The binder, a nanobody, covers a patch of an ACB domain-containing protein from Basidiomycota where the last helix lies near the start of the chain. The patch mixes charged side chains with an exposed phenylalanine.

Target sequence: MRYTSAQFDKAVATVGQLPKDGPVKPSQPDQLVFYGLYKQATVGDVNTSRPGMMDFVGKAKWDAWKNNEGLSSDDAKSKYVEAFLDILAKNDNEEGAKYKAEIEFA

Starting nanobody: QLQLVESGGGLVQAGGSLRLSCTASGSSDKMGWFRQGPGKEREFVASIDVSSGSTYYVDSVKGRFTISRDNAKNTLYLQMNSLKSEDTAVYYCAALRTISGINESHWGKGTRVTVSS

The two are predicted to dock like this:
């Protein structure tokens, strides 16, 4: 499914504003997927060197970004929306249904 | 261009009922109602999946509002019962339409609902 830039913007805002104590809780791997797709969508292919030995968080983020090398901005945006909607679909809750509708109708 | 025309808004006393209608000029995959109250951002109210009939509601309207659709008429309804002053808003009909793999939203111009105490 291809999603629009407006739907991508809404998904990004929603992910960034998720309540810590809410029923929608992306895992740490999920958050890396979002980061990598966001960077691919907004910057393009990875354009920095992989961080050094002691920067484990930086390496994980860089690897997540690098994994999307070659995707167009539009494709990366669509994959971002898909990834978040998949999380919402797996967690059958009313808060998730609200977010899904808000993104789909953006 | 899919056309969506809302009707049924008006002035109603708290505790009263209204039924909103939205007629679509063509088919769609999902339809819904959003509302925008004075000084607020537009918010989701309810949606219905056209093929499955599955419905979803925001918590604040659960048990009071019922979304439904007449497939033959391409008409979406929102039955609003036990209305409260906080339900005062412009109500917008929305539809999702997938054409050639592209998912697009379409919006009506809205219908005003005012709930007086």
């Amino acid at each position: 499914m291809r999603y629009t830039s407006a739907q991508f913007d809404k998904a990004v805002a929603t992910v960034g504003q998720l309540p810590k104590d809410g029923p929608v809780k992306p895992s740490q791997p999920d958050q890396l997927v979002f980061y990598g797709l966001y960077k691919q969508a907004t910057v393009g292919d990875v354009n920095t060197s992989r961080p050094g030995m002691m920067d484990f968080v930086g390496k994980a983020k860089w690897d997540a970004w690098k994994n999307n090398e070659g995707l167009s901005s539009d494709d990366a945006k669509s994959k971002y929306v898909e990834a978040f909607l998949d999380i919402l679909a797996k967690n059958d809750n009313e808060e998730g249904a609200k977010y899904k509708a808000e993104i789909e109708f953006a | 261009q899919l056309q969506l025309v809302e009707s049924g808004g008006g002035l109603v006393q708290a505790g009263g009922s209204l039924r909103l209608s939205c007629t679509a000029s063509g088919s769609s995959d999902k339809m819904g109602w959003f509302r925008q109250g004075p000084g607020k951002e537009r918010e989701f109210v309810a949606s219905i999946d056209v093929s499955s009939g599955s419905t979803y509601y925001v918590d604040s309207v659960k048990g009071r509002f019922t979304i439904s659709r007449d497939n033959a008429k391409n008409t979406l309804y929102l039955q609003m019962n036990s209305l409260k002053s906080e339900d005062t808003a412009v109500y917008y009909c929305a539809a999702l339409r997938t054409i050639s793999g592209i998912n697009e939203s379409h919006w009506g111009k809205g219908t005003r609902v005012t709930v007086s105490s």

Nothing here is measured: the structures are predicted, and a computational model judges the binding changes from them. Residues are numbered sequentially along each chain, not by an antibody scheme. Every edit is to the binder, and each mutant is compared with the current lead, initially the starting nanobody.

What do I102T and N103S do in CDR3, the third binding loop? Predicted affinity rises, and both edits are carried forward. The old residues only graze the target's N-terminal region. Now Thr102 rests against target Arg2, while Ser103 packs against target Met1 and Tyr3 and forms a backbone-to-backbone hydrogen bond with Arg2. Smaller side chains may let the loop settle closer, though neither edit can be credited alone.

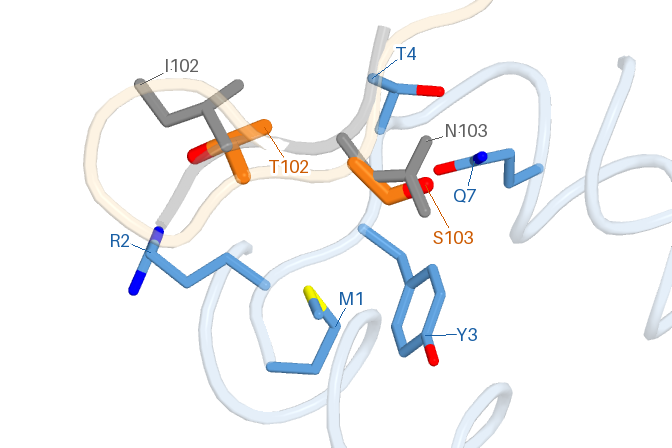
I102T and N103S near target Met1, Arg2 and Tyr3, with old side chains gray, new ones orange and target residues blue. Only one of the repeated predictions is pictured each time, with dashes for its possible hydrogen bonds; a bond that most other predictions lack is treated as absent in the text.

How does the framework edit G32I fare alongside S105Y in CDR3? Predicted affinity falls sharply, and no reliable pose emerges. In the current lead, both positions face target Phe105, and binder Ser105 hydrogen-bonds to the backbone of target Phe105 and Ala106. Either larger side chain could crowd the ring.

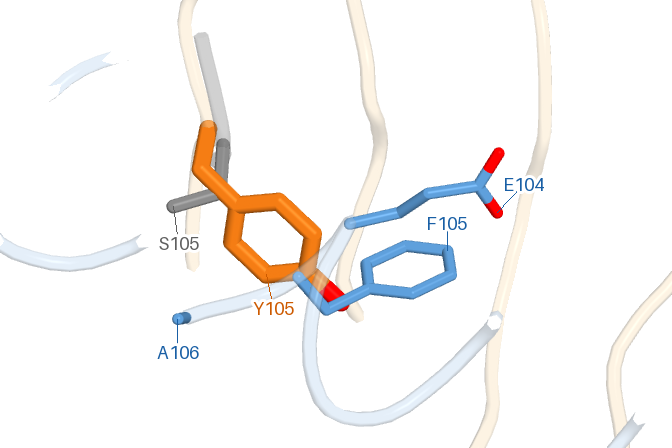
S105Y overlaid on the earlier pose, beside target Glu104, Phe105 and Ala106.

What follows from K30F in CDR1 with A95W in CDR3? This mutant is far less likely to bind, by the model, which cannot place it confidently. Binder Lys30 forms a salt bridge with target Glu104 and leans on Phe105, which binder Ala95 only brushes. Lost charge, added bulk or both could be responsible.

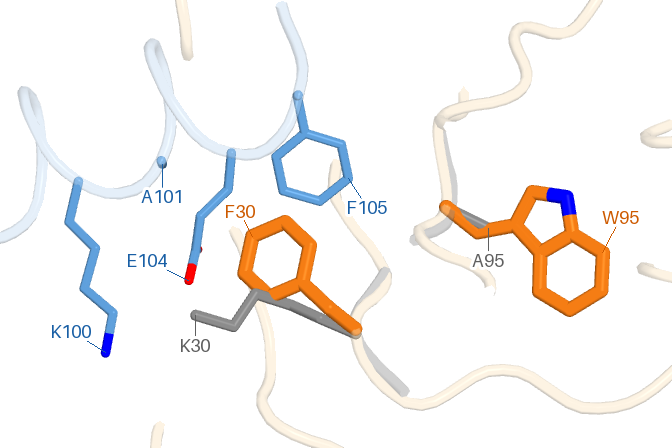
K30F and A95W overlaid on the earlier pose, near target Lys100, Glu104 and Phe105.

What does S105R do on its own? It is expected to reduce affinity greatly. Arginine still contacts target Phe105 and Ala106, but lacks serine's hydrogen bond to the Phe105 backbone. Binder Thr102 and Ser103 also lose contacts with target Arg2 and Tyr3, suggesting that a long side chain here displaces the loop.

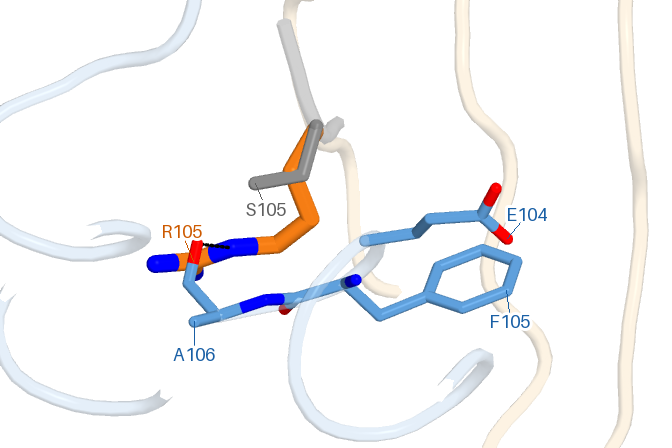
S105R beside target Glu104, Phe105 and Ala106.

How does A95R, at the base of CDR3, compare? Predicted affinity is higher, and this becomes the current lead. Like alanine, arginine hardly reaches target Phe105. The benefit seems indirect: binder Phe34 now packs against target Ala101, and binder Ser103 gains a backbone hydrogen bond to target Gln7.

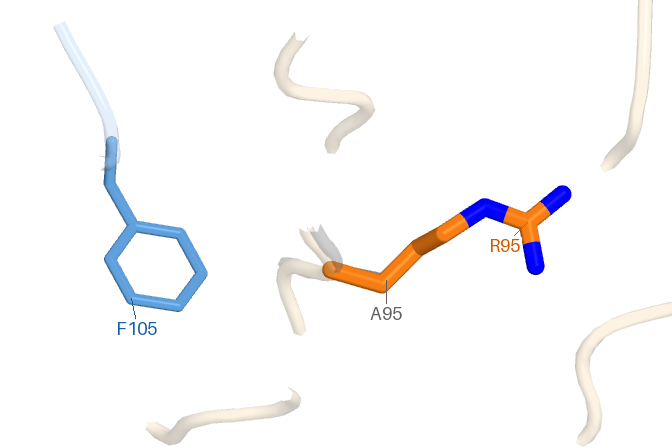
A95R near target Phe105.

What happens with K30W? The predicted effect is strongly negative, with no dependable pose. Tryptophan would remove a positive charge near target Lys100, but also the salt bridge to target Glu104. Both mutants with an aromatic residue here fare poorly, so a slender, positive side chain probably suits this spot.

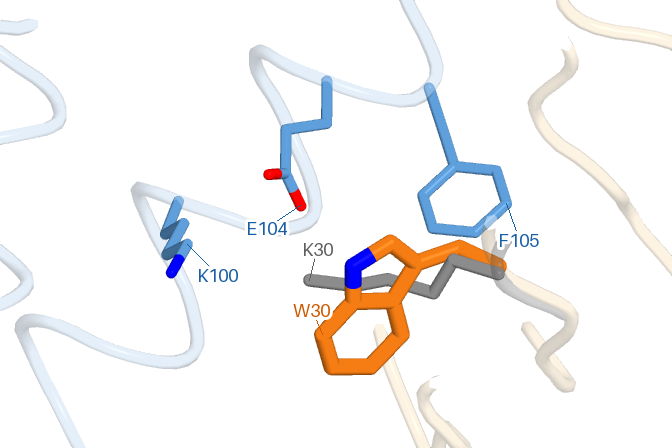
K30W overlaid on the earlier pose, with target Lys100, Glu104 and Phe105.

What is the effect of D49V in CDR2? Predicted affinity is essentially unchanged, and the edit is not kept. Neither aspartate nor valine makes lasting contact with the target, which may explain why removing the charge matters little.

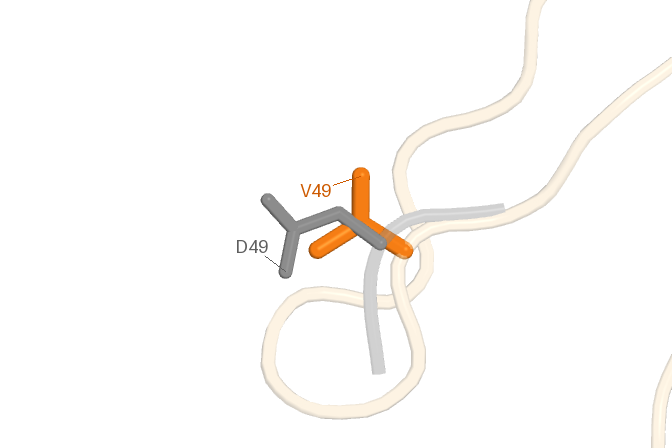
D49V, with no target residue close enough to draw.

How does E104I in CDR3 turn out? Predicted affinity is much lower, and the pose is uncertain. Binder Glu104 has no stable target contact, so the contacts do not explain this. It may help maintain the loop's shape.

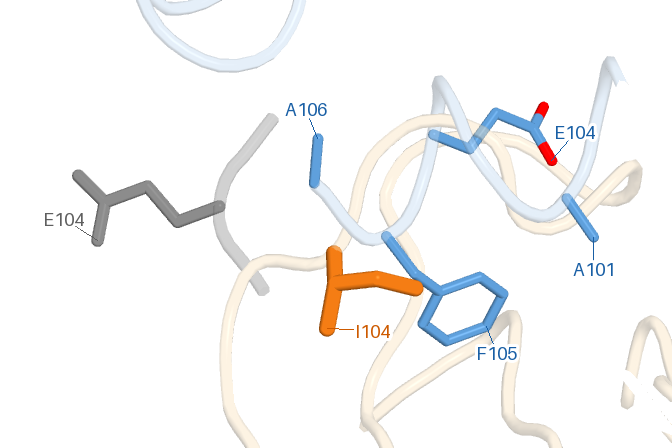
Binder E104I overlaid on the earlier pose, near target Ala101, Glu104 and Phe105.

What about T98I, also in CDR3? Predicted affinity falls. Both side chains lie against target Met1. Binder Ser103 gains a hydrogen bond to target Gln7 but stops packing against Met1 and Tyr3, and binder Phe34 leaves target Ala101. The more hydrophobic residue apparently shifts its neighbours unfavorably.

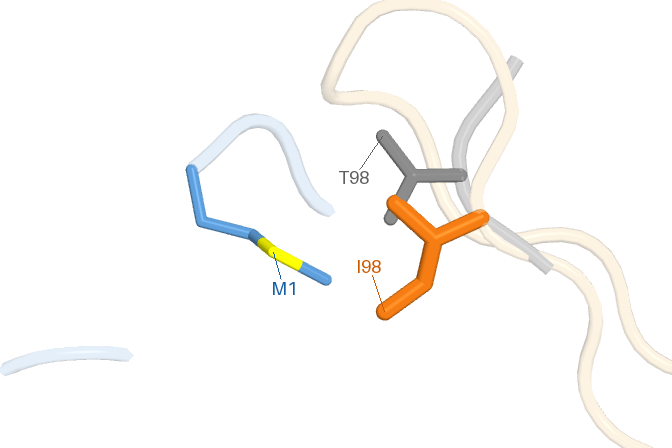
T98I beside target Met1.

What does G101Y do in the middle of CDR3? By the model, binding becomes far less likely, and no convincing pose is found. Binder Gly101 pairs its backbone with that of target Arg2. That hydrogen bond may require a close approach or backbone angles that glycine most easily allows.

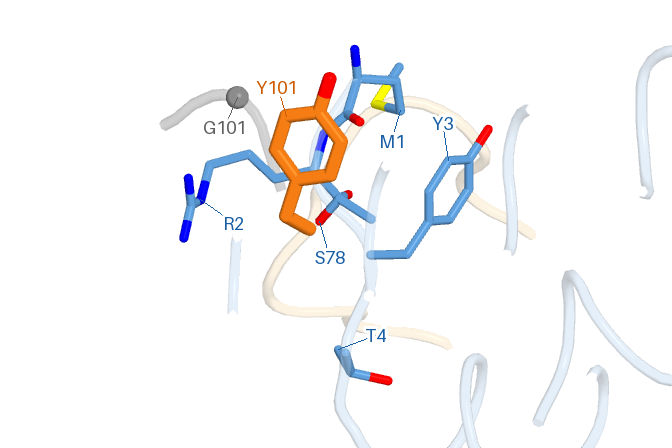
G101Y overlaid on the earlier pose, near target Met1, Arg2 and Tyr3.

How do R95A and T98I behave together? The predicted effect is negative. The edited positions keep their contacts, binder Tyr56 settles against target Ala97, and binder Ser103 gains a hydrogen bond to target Gln7. However, Ser103 loses its hold on target Met1, Arg2 and Tyr3, much of which also happens with T98I alone.

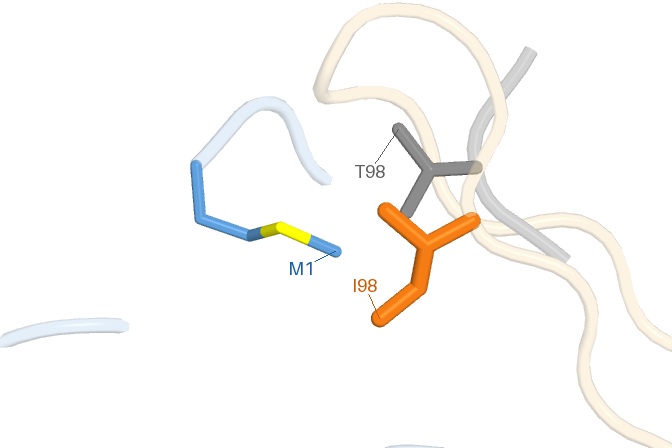
The T98I edit of this pair, beside target Met1.

What comes of G101E? Predicted affinity drops steeply, and the model cannot settle on a pose. Glutamate might seem a match for target Arg2, but glycine's contact there runs through the backbone. With tyrosine faring similarly, the likely problem is having a sizeable side chain at all.

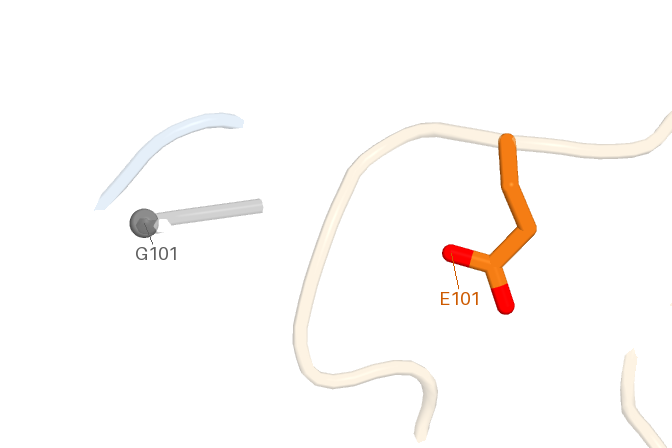
G101E overlaid on the earlier pose, with no target residue near enough to draw.

Where does L96T, early in CDR3, leave the design? It is expected to reduce affinity. Threonine, like leucine, packs against target Glu104 and Phe105. Binder Lys30 adds packing against target Glu104, and binder Ser103 swaps one hydrogen bond to target Gln7 for another. A smaller, polar residue probably covers the phenylalanine less well.

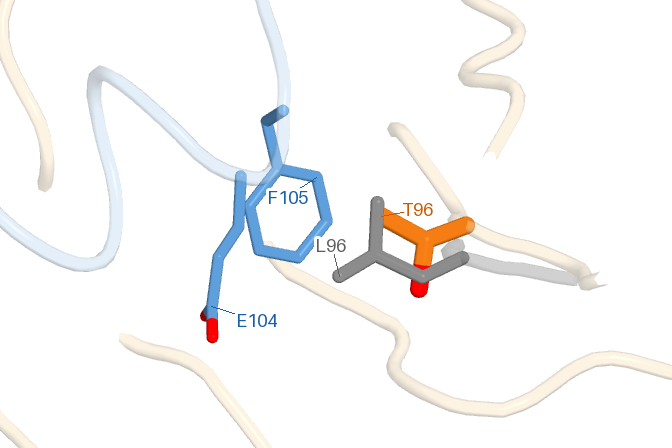
L96T beside target Glu104 and Phe105.

What results from G32R with R95D? Predicted affinity is far lower, and the binder sits differently. Both old residues lightly touch target Phe105. Arg32 instead forms salt bridges with target Asp92 and Glu94 and rests on Ala97, while Asp95 has no persistent contact. The new charge pairs apparently cannot make up for the original arrangement.

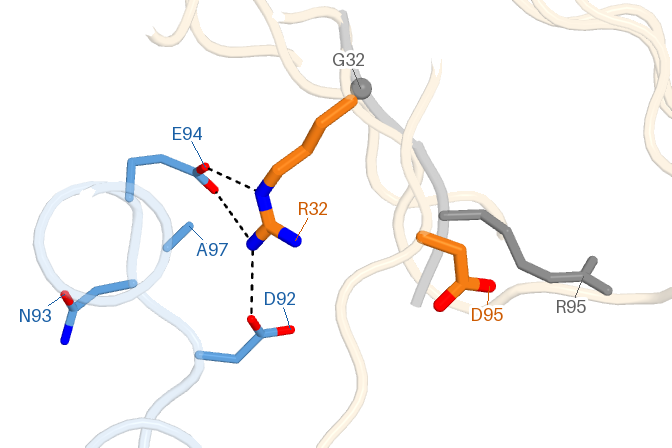
G32R and R95D near target Asp92, Glu94 and Ala97, with the earlier binder overlaid on the mutant's pose.

How do R95Y and L96I fare? Binding is less likely, by the model. Position 95 still skims target Phe105, and isoleucine keeps leucine's partners. Yet the two contacts that arrived with Arg95, to target Ala101 and Gln7, disappear. Either losing arginine or branching the side chain differently at 96 could be the cause.

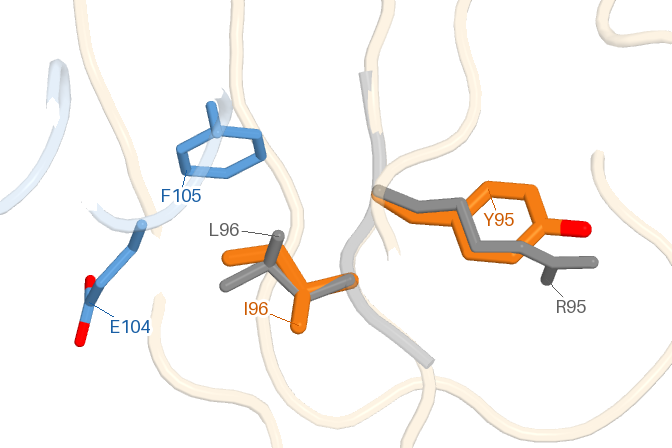
R95Y and L96I beside target Glu104 and Phe105.

What does Y56V, just past CDR2, do together with R95A? The pair is expected to enhance affinity, and both edits are kept. Before and after, position 56 only grazes target Ala97 and position 95 target Phe105, while binder Phe34 loses its packing against target Ala101. The contacts do not explain the gain. Still, this mutant outranks the earlier lead that differs only in having Tyr56, which points to valine.

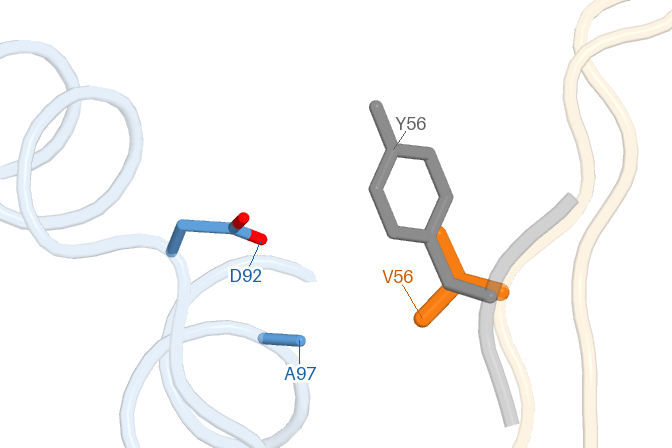
Y56V near target Asp92 and Ala97.

That mutant is the best overall. It differs from the start by Y56V, I102T and N103S, with much higher predicted affinity and a confidently modelled interface.

Final nanobody: QLQLVESGGGLVQAGGSLRLSCTASGSSDKMGWFRQGPGKEREFVASIDVSSGSTVYVDSVKGRFTISRDNAKNTLYLQMNSLKSEDTAVYYCAALRTISGTSESHWGKGTRVTVSS

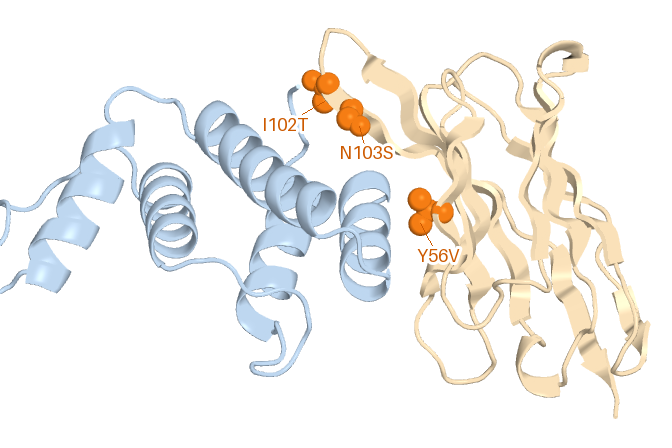
The whole final complex, with the target pale blue, the binder pale orange and side chains that differ from the start as orange spheres.

Against this target, the predictions favor a binder that holds two neighbouring sites. At the last helix, binder Phe34, Ala94, Leu96 and Trp107 give target Phe105 a hydrophobic surround, while a small, polar Ser105 hydrogen-bonds to the nearby backbone. Binder Phe44 covers target Lys98 and Ala101, and binder Lys30 and Lys62 supply positive partners for target Glu104 and Glu94. At the target's N-terminus, the predictions favor compact binder residues: Thr98 and Thr102 for packing, and Gly101 and Ser103 for backbone pairing with target Arg2.

At the edge, valine is preferred to tyrosine at binder position 56, and alanine or arginine can serve at 95. The model disfavors aromatic residues at binder position 30, bulk at 101, 105 and probably 32, threonine at 96, and isoleucine at 98 or 104.